Designing an antibody Fv against the bifunctional (p)ppGpp synthase/hydrolase RelA

The target, RelA from Bacteria candidate phyla: MGKDLRVIFVKLADRIHNLQTLHYHPEANKREKIALETMKIYVPIAKRLGLYQYQVALENACFKILYPEEFERII

The starting heavy and light chains, each numbered sequentially: VH: EVQLVESGGGLVQPGGSLRLSCAASGFTISLYSMHWVRQAPGKGLEWVASINSILGDIYYADSVKGRFTISADTSKNTAYLQMNSLRAEDTAVYYCARLGGFLSPDYYLDYWGQGTLVTVSS VL: DIQMTQSPSSLSASVGDRVTITCRASQSILFWLAWYQQKPGKAPKLLIYSADYLYSGVPSRFSGSRSGTDFTLTISSLQPEDFATYYCQQYYSDPLTFGQGTKVEIK

Predicted complex (target, then binder):
């Protein structure tokens, strides 16, 4: 159980890093697929495990990718 | 290397019970969603049940709900399918499979066992 | 439950033919669709994921596409080892559901 949680933390951190580097990727369709995947799979995991700092980081990175015009207005 | 090995199939009478095992190696099953998929002789694939040990989510196909129970023993890295009140229509090869992408980059049934045959017959 | 309607149920083709198999979802599943190949007596093998991504080690003659809820598997030039049954499968939501299968036979 404790070993499993450490692996989960690493995978969540790795996903956040991948999202943060996605804006260099030339294909918008691929960026969108990765962001939708994150919202469907990784965000609920972070939420259910109480990892709220990870949840917020994931959500913000996904929001930037999925709604770039709305993101620019809020920032 | 990822491997899944099913066991526990056999011949059973209608109304009987069997317990299938899916021994996993090369990954930790608690970090994945584990699935059972069956295939009746000469027929297509039918999803049966799934378990996610971290989130505690368990799902069943309507055709088996109330009769089958999926479980996992993380200390043995093994998933199970307890099949009760078996019917002739439950006759099939039962595959266990891993959902790729849950806590990994792949989101589909990426590894399958070779299957175990269950025959429900008088 | 999301129903996957696959067509045709079978087809006959010759080596070198272009083969197209279709799969329709009963509701939106976005891109969360996989294609599997199954040969007699064997477990299914993953070919395509996310509607159009080729799984590692799968020959480039296989491709997938999506238009709304309609999905297509294409084999650009059929080879002898491609005679098999093909299944689509949605992984948008539980329960996971498969198409009925398409058997590709030698003509």
């Amino acid at each position: 159980m404790g070993k499993d949680l450490r692996v989960i933390f690493v995978k969540l951190a790795d996903r956040i890093h991948n999202l943060q580097t996605l804006h260099y990727h030339p294909e918008a369709n691929k960026r969108e697929k990765i962001a939708l995947e994150t919202m469907k799979i990784y965000v609920p995991i972070a939420k259910r495990l109480g990892l709220y700092q990870y949840q917020v980081a994931l959500e913000n990175a996904c929001f930037k990718i999925l709604y770039p015009e709305e993101f620019e207005r809020i920032i | 290397e990822v491997q899944l090995v099913e066991s526990g199939g056999g011949l059973v009478q209608p109304g009987g019970s069997l317990r299938l095992s899916c021994a996993a190696s090369g990954f930790t099953i608690s970090l994945y969603s584990m699935h059972w998929v069956r295939q009746a002789p000469g027929k297509g694939l039918e999803w049966v049940a799934s378990i996610n040990s971290i989130l505690g989510d368990i799902y069943y196909a309507d055709s088996v709900k109330g009769r089958f129970t999926i479980s996992a023993d993380t200390s043995k890295n093994t998933a199970y399918l307890q099949m009760n009140s078996l019917r002739a229509e439950d006759t099939a090869v039962y595959y266990c499979a891993r959902l790729g992408g849950f806590l990994s980059p792949d989101y589909y049934l990426d590894y399958w066992g070779q299957g175990t045959l269950v025959t429900v017959s008088s | 439950d999301i129903q996957m309607t696959q067509s045709p149920s079978s087809l006959s083709a010759s080596v070198g033919d272009r083969v197209t198999i279709t799969c329709r979802a009963s509701q939106s599943i976005l891109f969360w669709l996989a294609w599997y190949q199954q040969k007699p007596g064997k477990a299914p093998k993953l070919l395509i994921y996310s509607a159009d991504y080729l799984y590692s080690g799968v020959p480039s003659r296989f491709s997938g596409s999506r238009s709304g809820t309609d999905f297509t598997l294409t084999i650009s030039s059929l080879q002898p080892e491609d005679f098999a049954t093909y299944y689509c499968q949605q992984y948008y939501s539980d329960p996971l559901t498969f198409g009925q299968g398409t058997k590709v036979e030698i003509k």

All structures and binding outcomes here were computed from modeled complexes, not measured.

Step 1. Computationally, the binder carrying heavy L103I, P105I and Y107F with light F31Y bound less well than the starting design, our first reference. Heavy Y107 had hydrogen-bonded to target E37, which phenylalanine, lacking the hydroxyl, cannot do. But the variant could not be placed reliably, so that explanation remained a guess.

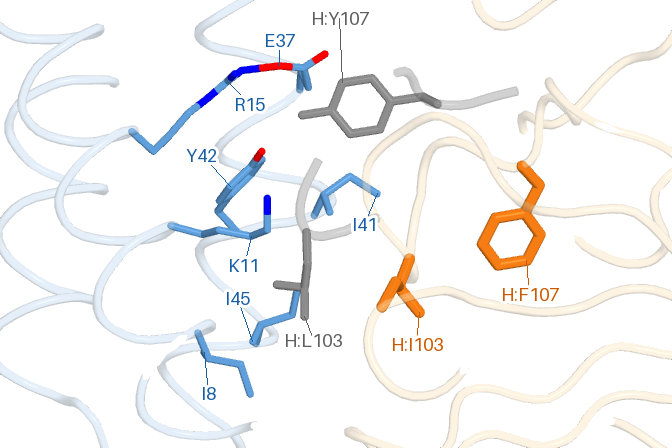
Heavy L103I and Y107F, overlaid on the earlier pose near target I8, K11 and E37, with old side chains gray, new ones orange and the target blue. Here and below, any dashes link polar atoms that lie close in one sampled model; the text counts only contacts that most of the models share.

Step 2. The variant with heavy S53A, D57I and P105L and light W32F was predicted to perform on par with the reference, which stayed. Heavy 57 traded its salt bridge to target R48 for packing, and the smaller ring at light 32 kept target K40 while exchanging L36 for E37.

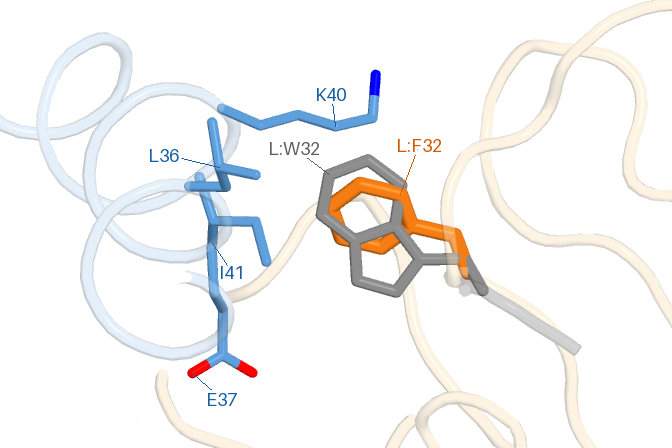
Light W32F beside target L36, E37 and K40.

Step 3. Heavy F102P with light W32F and Y55Q behaved in the model as an equivalent binder, and was not kept. Heavy 102, in CDR-H3, moved from target I45 to K11, and light F32 again lay against target E37 and K40. New packing elsewhere may have offset what the large rings had provided.

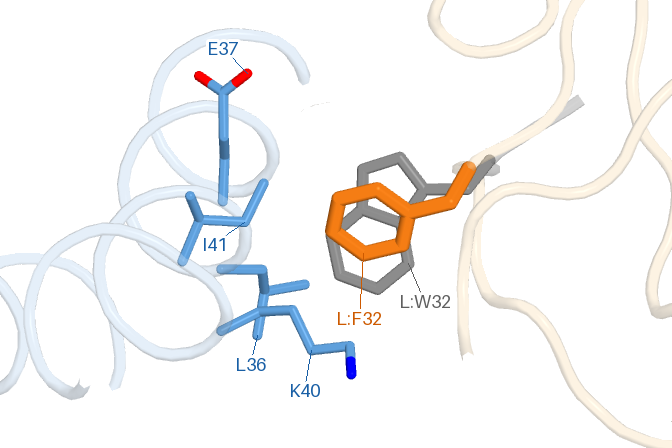
Light W32F with target L36, K40 and I41.

Step 4. Heavy I54Y, F102P and S104V with light Y53D gave a far stronger predicted hit, and our new reference. Light Y53, in CDR-L2, had rested against target K30 and K33; the aspartate formed a salt bridge with K33. The three heavy positions lost their firm contacts. An acid facing lysines was thus a plausible source of the gain, though it was never tested alone.

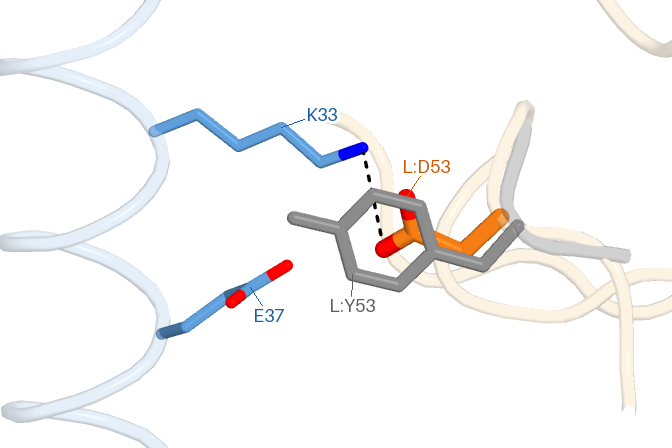
Light Y53D near target K33, with the old binder overlaid on the new pose.

Step 5. Under heavy D57E, V104I and D106R with light Y91I, predicted affinity moved downward. Heavy E57 preserved the bridge to target R48, and heavy I104 gained packing on target K11 and Y42. The other two positions stayed marginal, so the contacts did not explain the drop.

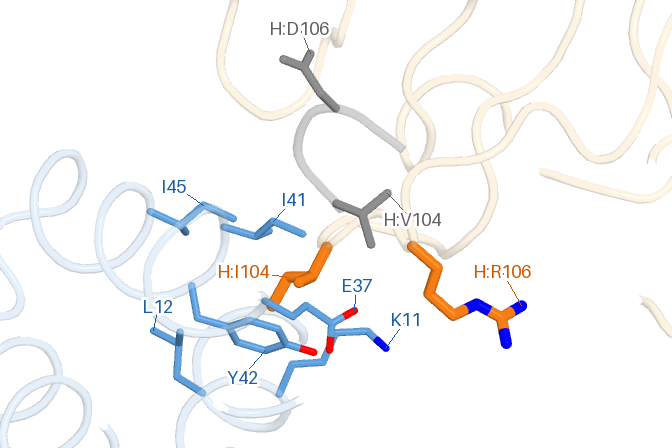
Heavy V104I and D106R near target K11, E37 and Y42, with the old binder overlaid on the new pose.

Step 6. In the model, the binder carrying heavy I29L, S33G and L103V bound better, and became the reference. Heavy L103 had packed on target I8; in a shifted pose, the shorter valine reached V7, I8 and K11. Heavy Y54 also gained a hydrogen bond to the backbone of target D4, although some packing was lost elsewhere. Valine may have let the loop sit closer, but the two CDR-H1 edits, without steady contacts themselves, could have contributed.

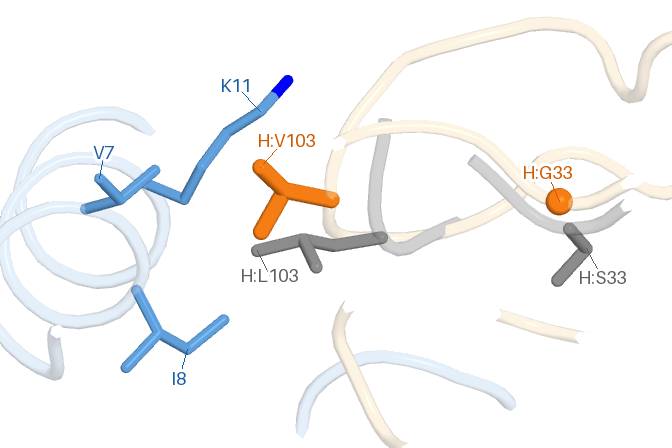
Heavy L103V and S33G near target V7, I8 and K11, with the old binder overlaid on the new pose.

Step 7. The variant with heavy S30R and light W32F and Y91A was predicted to perform worse than the reference. Heavy 30 went from grazing target M1 to a salt bridge with D4. Meanwhile, light 32 gave up target L36 for I41, and heavy V103 lost target V7. These losses may have outweighed the new charge pair.

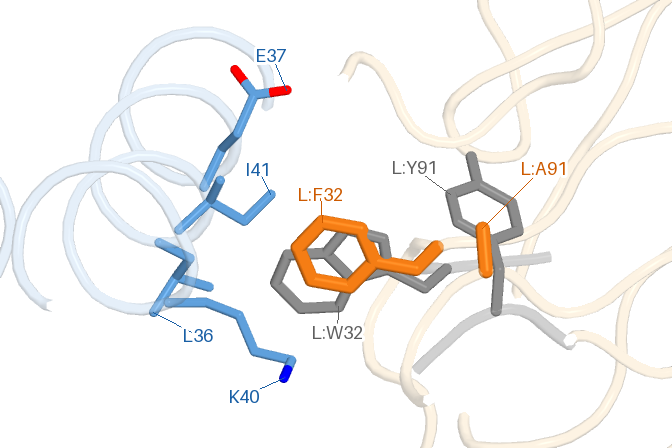
Light W32F and Y91A near target L36, K40 and I41.

Step 8. Light W32F, Y55Q and Y91A together behaved as a compromised binder in the model. Light 32 again lost target L36, while the other two positions had no lasting contact. Suspicion fell on the pair shared with step 7. Since W32F had appeared in two ties, removing the light Y91 ring might have mattered too.

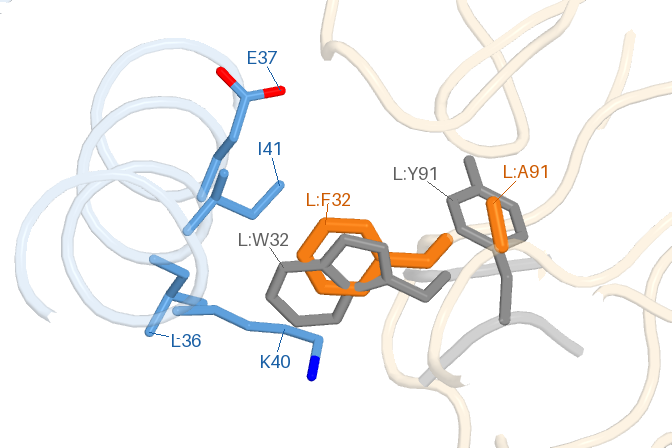
Light W32F and Y91A beside target L36 and E37.

Step 9. Heavy S30I and V104G with light S50N made a weaker predicted hit. In the reference, heavy V104 lay against target K11, I41, Y42 and I45; glycine, with no side chain, only brushed I41. New packing by heavy I30 on target K3 and D4 apparently did not compensate. Light 50 kept its backbone hydrogen bond to target K33.

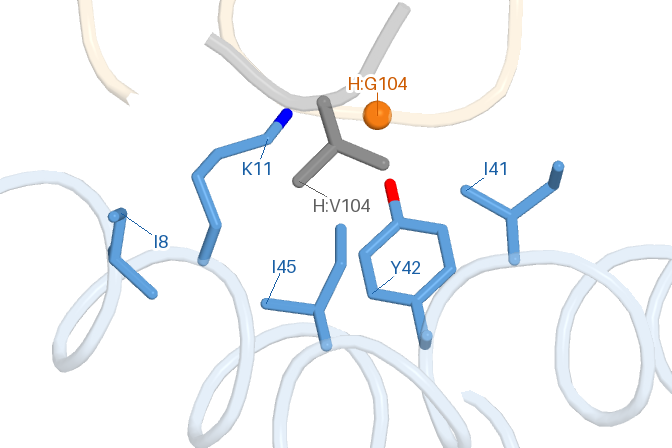
Heavy V104G facing target K11, I41, Y42 and I45.

Step 10. Under heavy S30K, S53T and L55A with light S50F, computed affinity fell sharply. No dependable pose emerged. Heavy L55 had covered target I45, which alanine might be too short to reach, and a ring at light 50 might have crowded target K33.

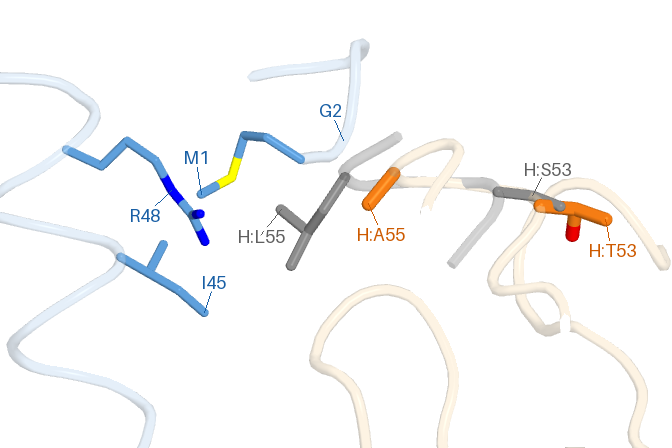
Heavy L55A and S53T near target I45 and R48.

Step 11. Computationally, the binder carrying heavy L55D and V104W with light W32Y bound far less well than the reference. Its placement was uncertain, leaving only the old contacts to reason from. Aspartate put a charge where leucine had met nonpolar target I45, and tryptophan may have overfilled the valine's space.

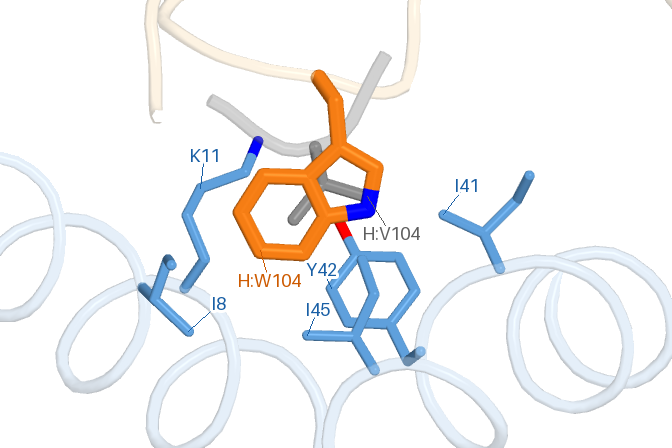
Heavy V104W among target K11, I41, Y42 and I45.

Step 12. The variant with heavy S53G and P102L and light Y92R performed worse in the prediction. Light Y92, in CDR-L3, had both packed on target K40 and made a backbone hydrogen bond to it. Arginine scarcely met that lysine, perhaps because like charges repel. Light Y91 picked up a backbone bond to K40, but heavy L55 lost its own to target R48.

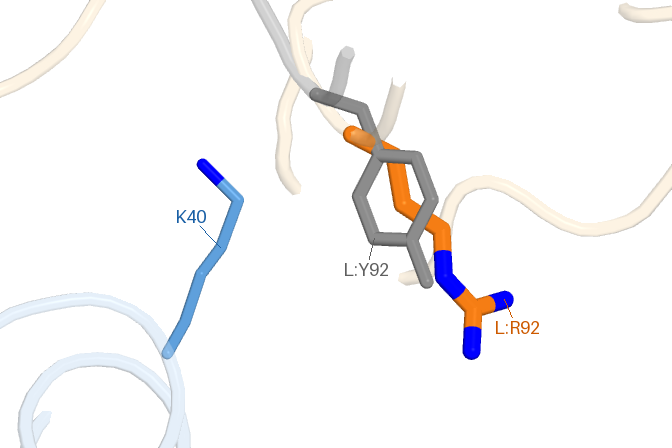
Light Y92R beside target K40.

Step 13. Heavy S30V and D106Y with light F31Q behaved as a severely compromised binder in the model, with no trustworthy pose. Heavy D106 had sat near the like charge of target E37, but any relief was not enough. Light F31 had covered target K33 and L36, a surface that polar glutamine probably suited less well.

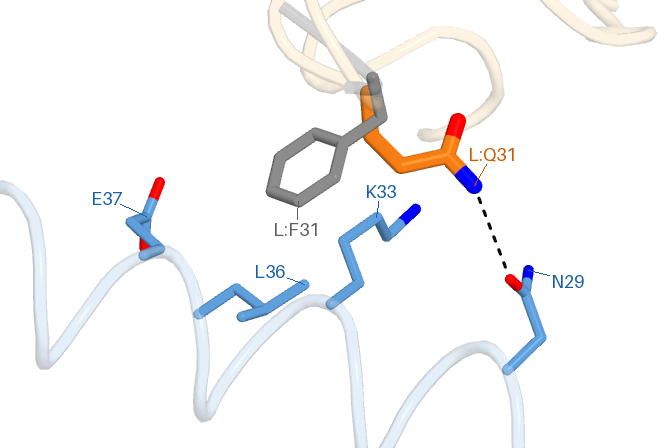
Light F31Q near target K33 and L36.

Step 14. Heavy S53P with light L30Y, W32F and Y92V gave a much weaker predicted hit. Light Y30 gained packing on target L36 as light 32 lost it, and light V92 kept only a glancing contact with target K40. As in step 12, replacing the tyrosine may have been costly, and proline could also have strained CDR-H2.

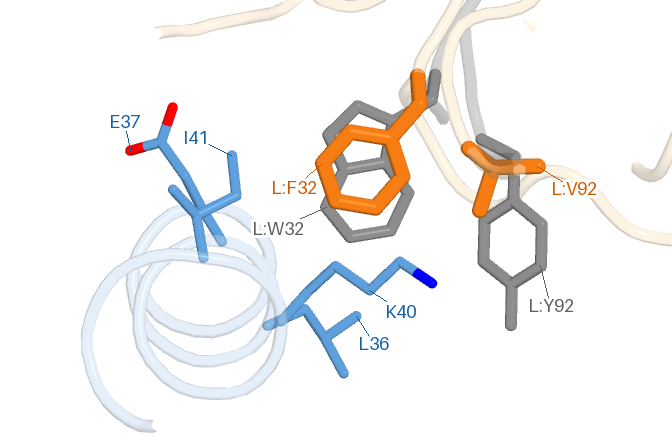
Light W32F and Y92V near target L36 and K40.

Step 15. Under heavy D57N with light W32M and S50G, predicted affinity dropped steeply. Neutral heavy N57 lost the salt bridge to target R48, light M32 left target L36, and light G50 retained its backbone bond to target K33. Step 2 had lost the same bridge and tied, so charge alone was an incomplete explanation; isoleucine there had at least packed on R48.

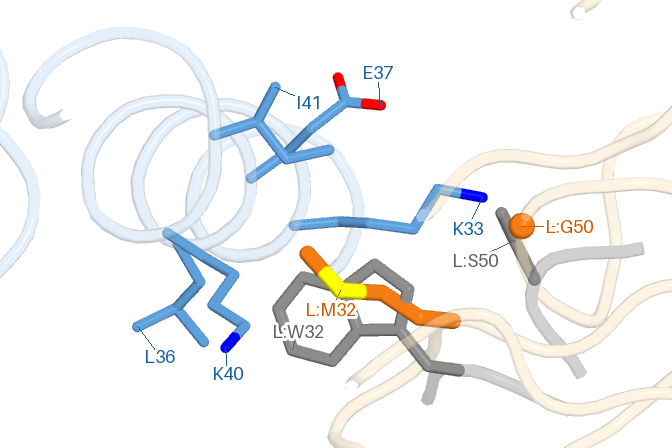
Light W32M and S50G near target K33, L36 and K40.

Step 16. Computationally, the binder carrying heavy S30R and L99P with light Y55Q bound better, and became the reference. Heavy R30 again bridged to target D4, now with light W32 and Y91 intact. The pose shifted: heavy Y54 bonded backbone to backbone with target D4, and heavy L55 gained target I8 while losing its bond to R48. The bridge was the visible candidate, but heavy P99 or light Q55 could have acted indirectly.

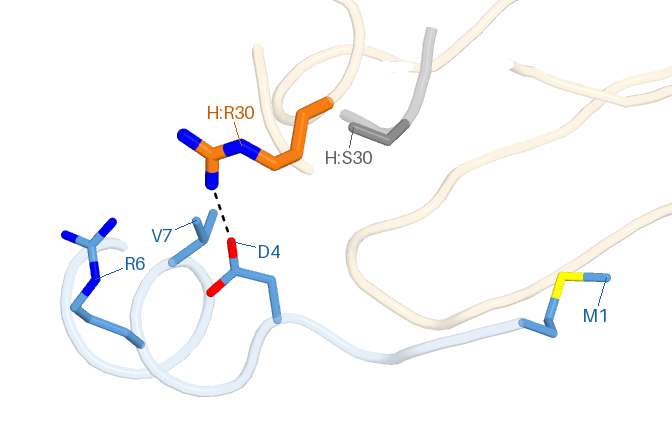
Heavy S30R near target M1 and D4.

Step 17. The variant with heavy L55W and G56V and light W32Y and S50Y was predicted to perform far worse, and was set aside. Its pose could not be established. Heavy L55 had fitted against target I8, I45 and L49, heavy G56 had skimmed target M1 and G2, and light S50 had met target K33. Larger side chains plausibly crowded these sites.

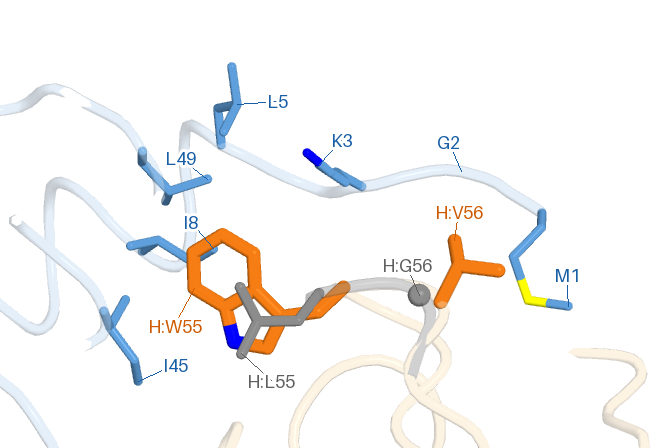
Heavy L55W and G56V, overlaid on the earlier pose near target M1, G2, I8 and I45.

The best design combined the edits of steps 4, 6 and 16: VH: EVQLVESGGGLVQPGGSLRLSCAASGFTLRLYGMHWVRQAPGKGLEWVASINSYLGDIYYADSVKGRFTISADTSKNTAYLQMNSLRAEDTAVYYCARPGGPVVPDYYLDYWGQGTLVTVSS VL: DIQMTQSPSSLSASVGDRVTITCRASQSILFWLAWYQQKPGKAPKLLIYSADDLQSGVPSRFSGSRSGTDFTLTISSLQPEDFATYYCQQYYSDPLTFGQGTKVEIK

It was predicted to bind far better than the start, with moderate confidence in its interface.

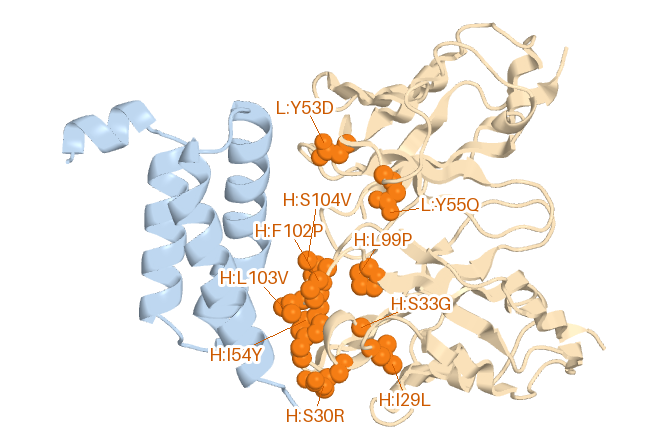
The final complex, with the target pale blue, the binder pale orange and the changed side chains as orange spheres.

So what did this target want? With edits always tested in groups, we could only infer it. The predictions favored matching charges: arginine at heavy 30 for target D4, aspartate at heavy 57 for target R48, and aspartates at light 52 and 53 for the target's K30 and K33 patch. They favored modest aliphatic side chains on the target's helices, with heavy L31 on V7, heavy L55 on I8, I45 and L49, and heavy V103 on K11 and Y42. Aromatics carried much of the rest: heavy Y107 on target E37 and I41, and light F31, W32 and Y92 along target K33, L36 and K40.

The predictions disfavored variants that replaced heavy L55 or light Y92, put glycine or tryptophan at heavy 104, or put a ring at light 50. No variant that gave up light W32 did better than tie.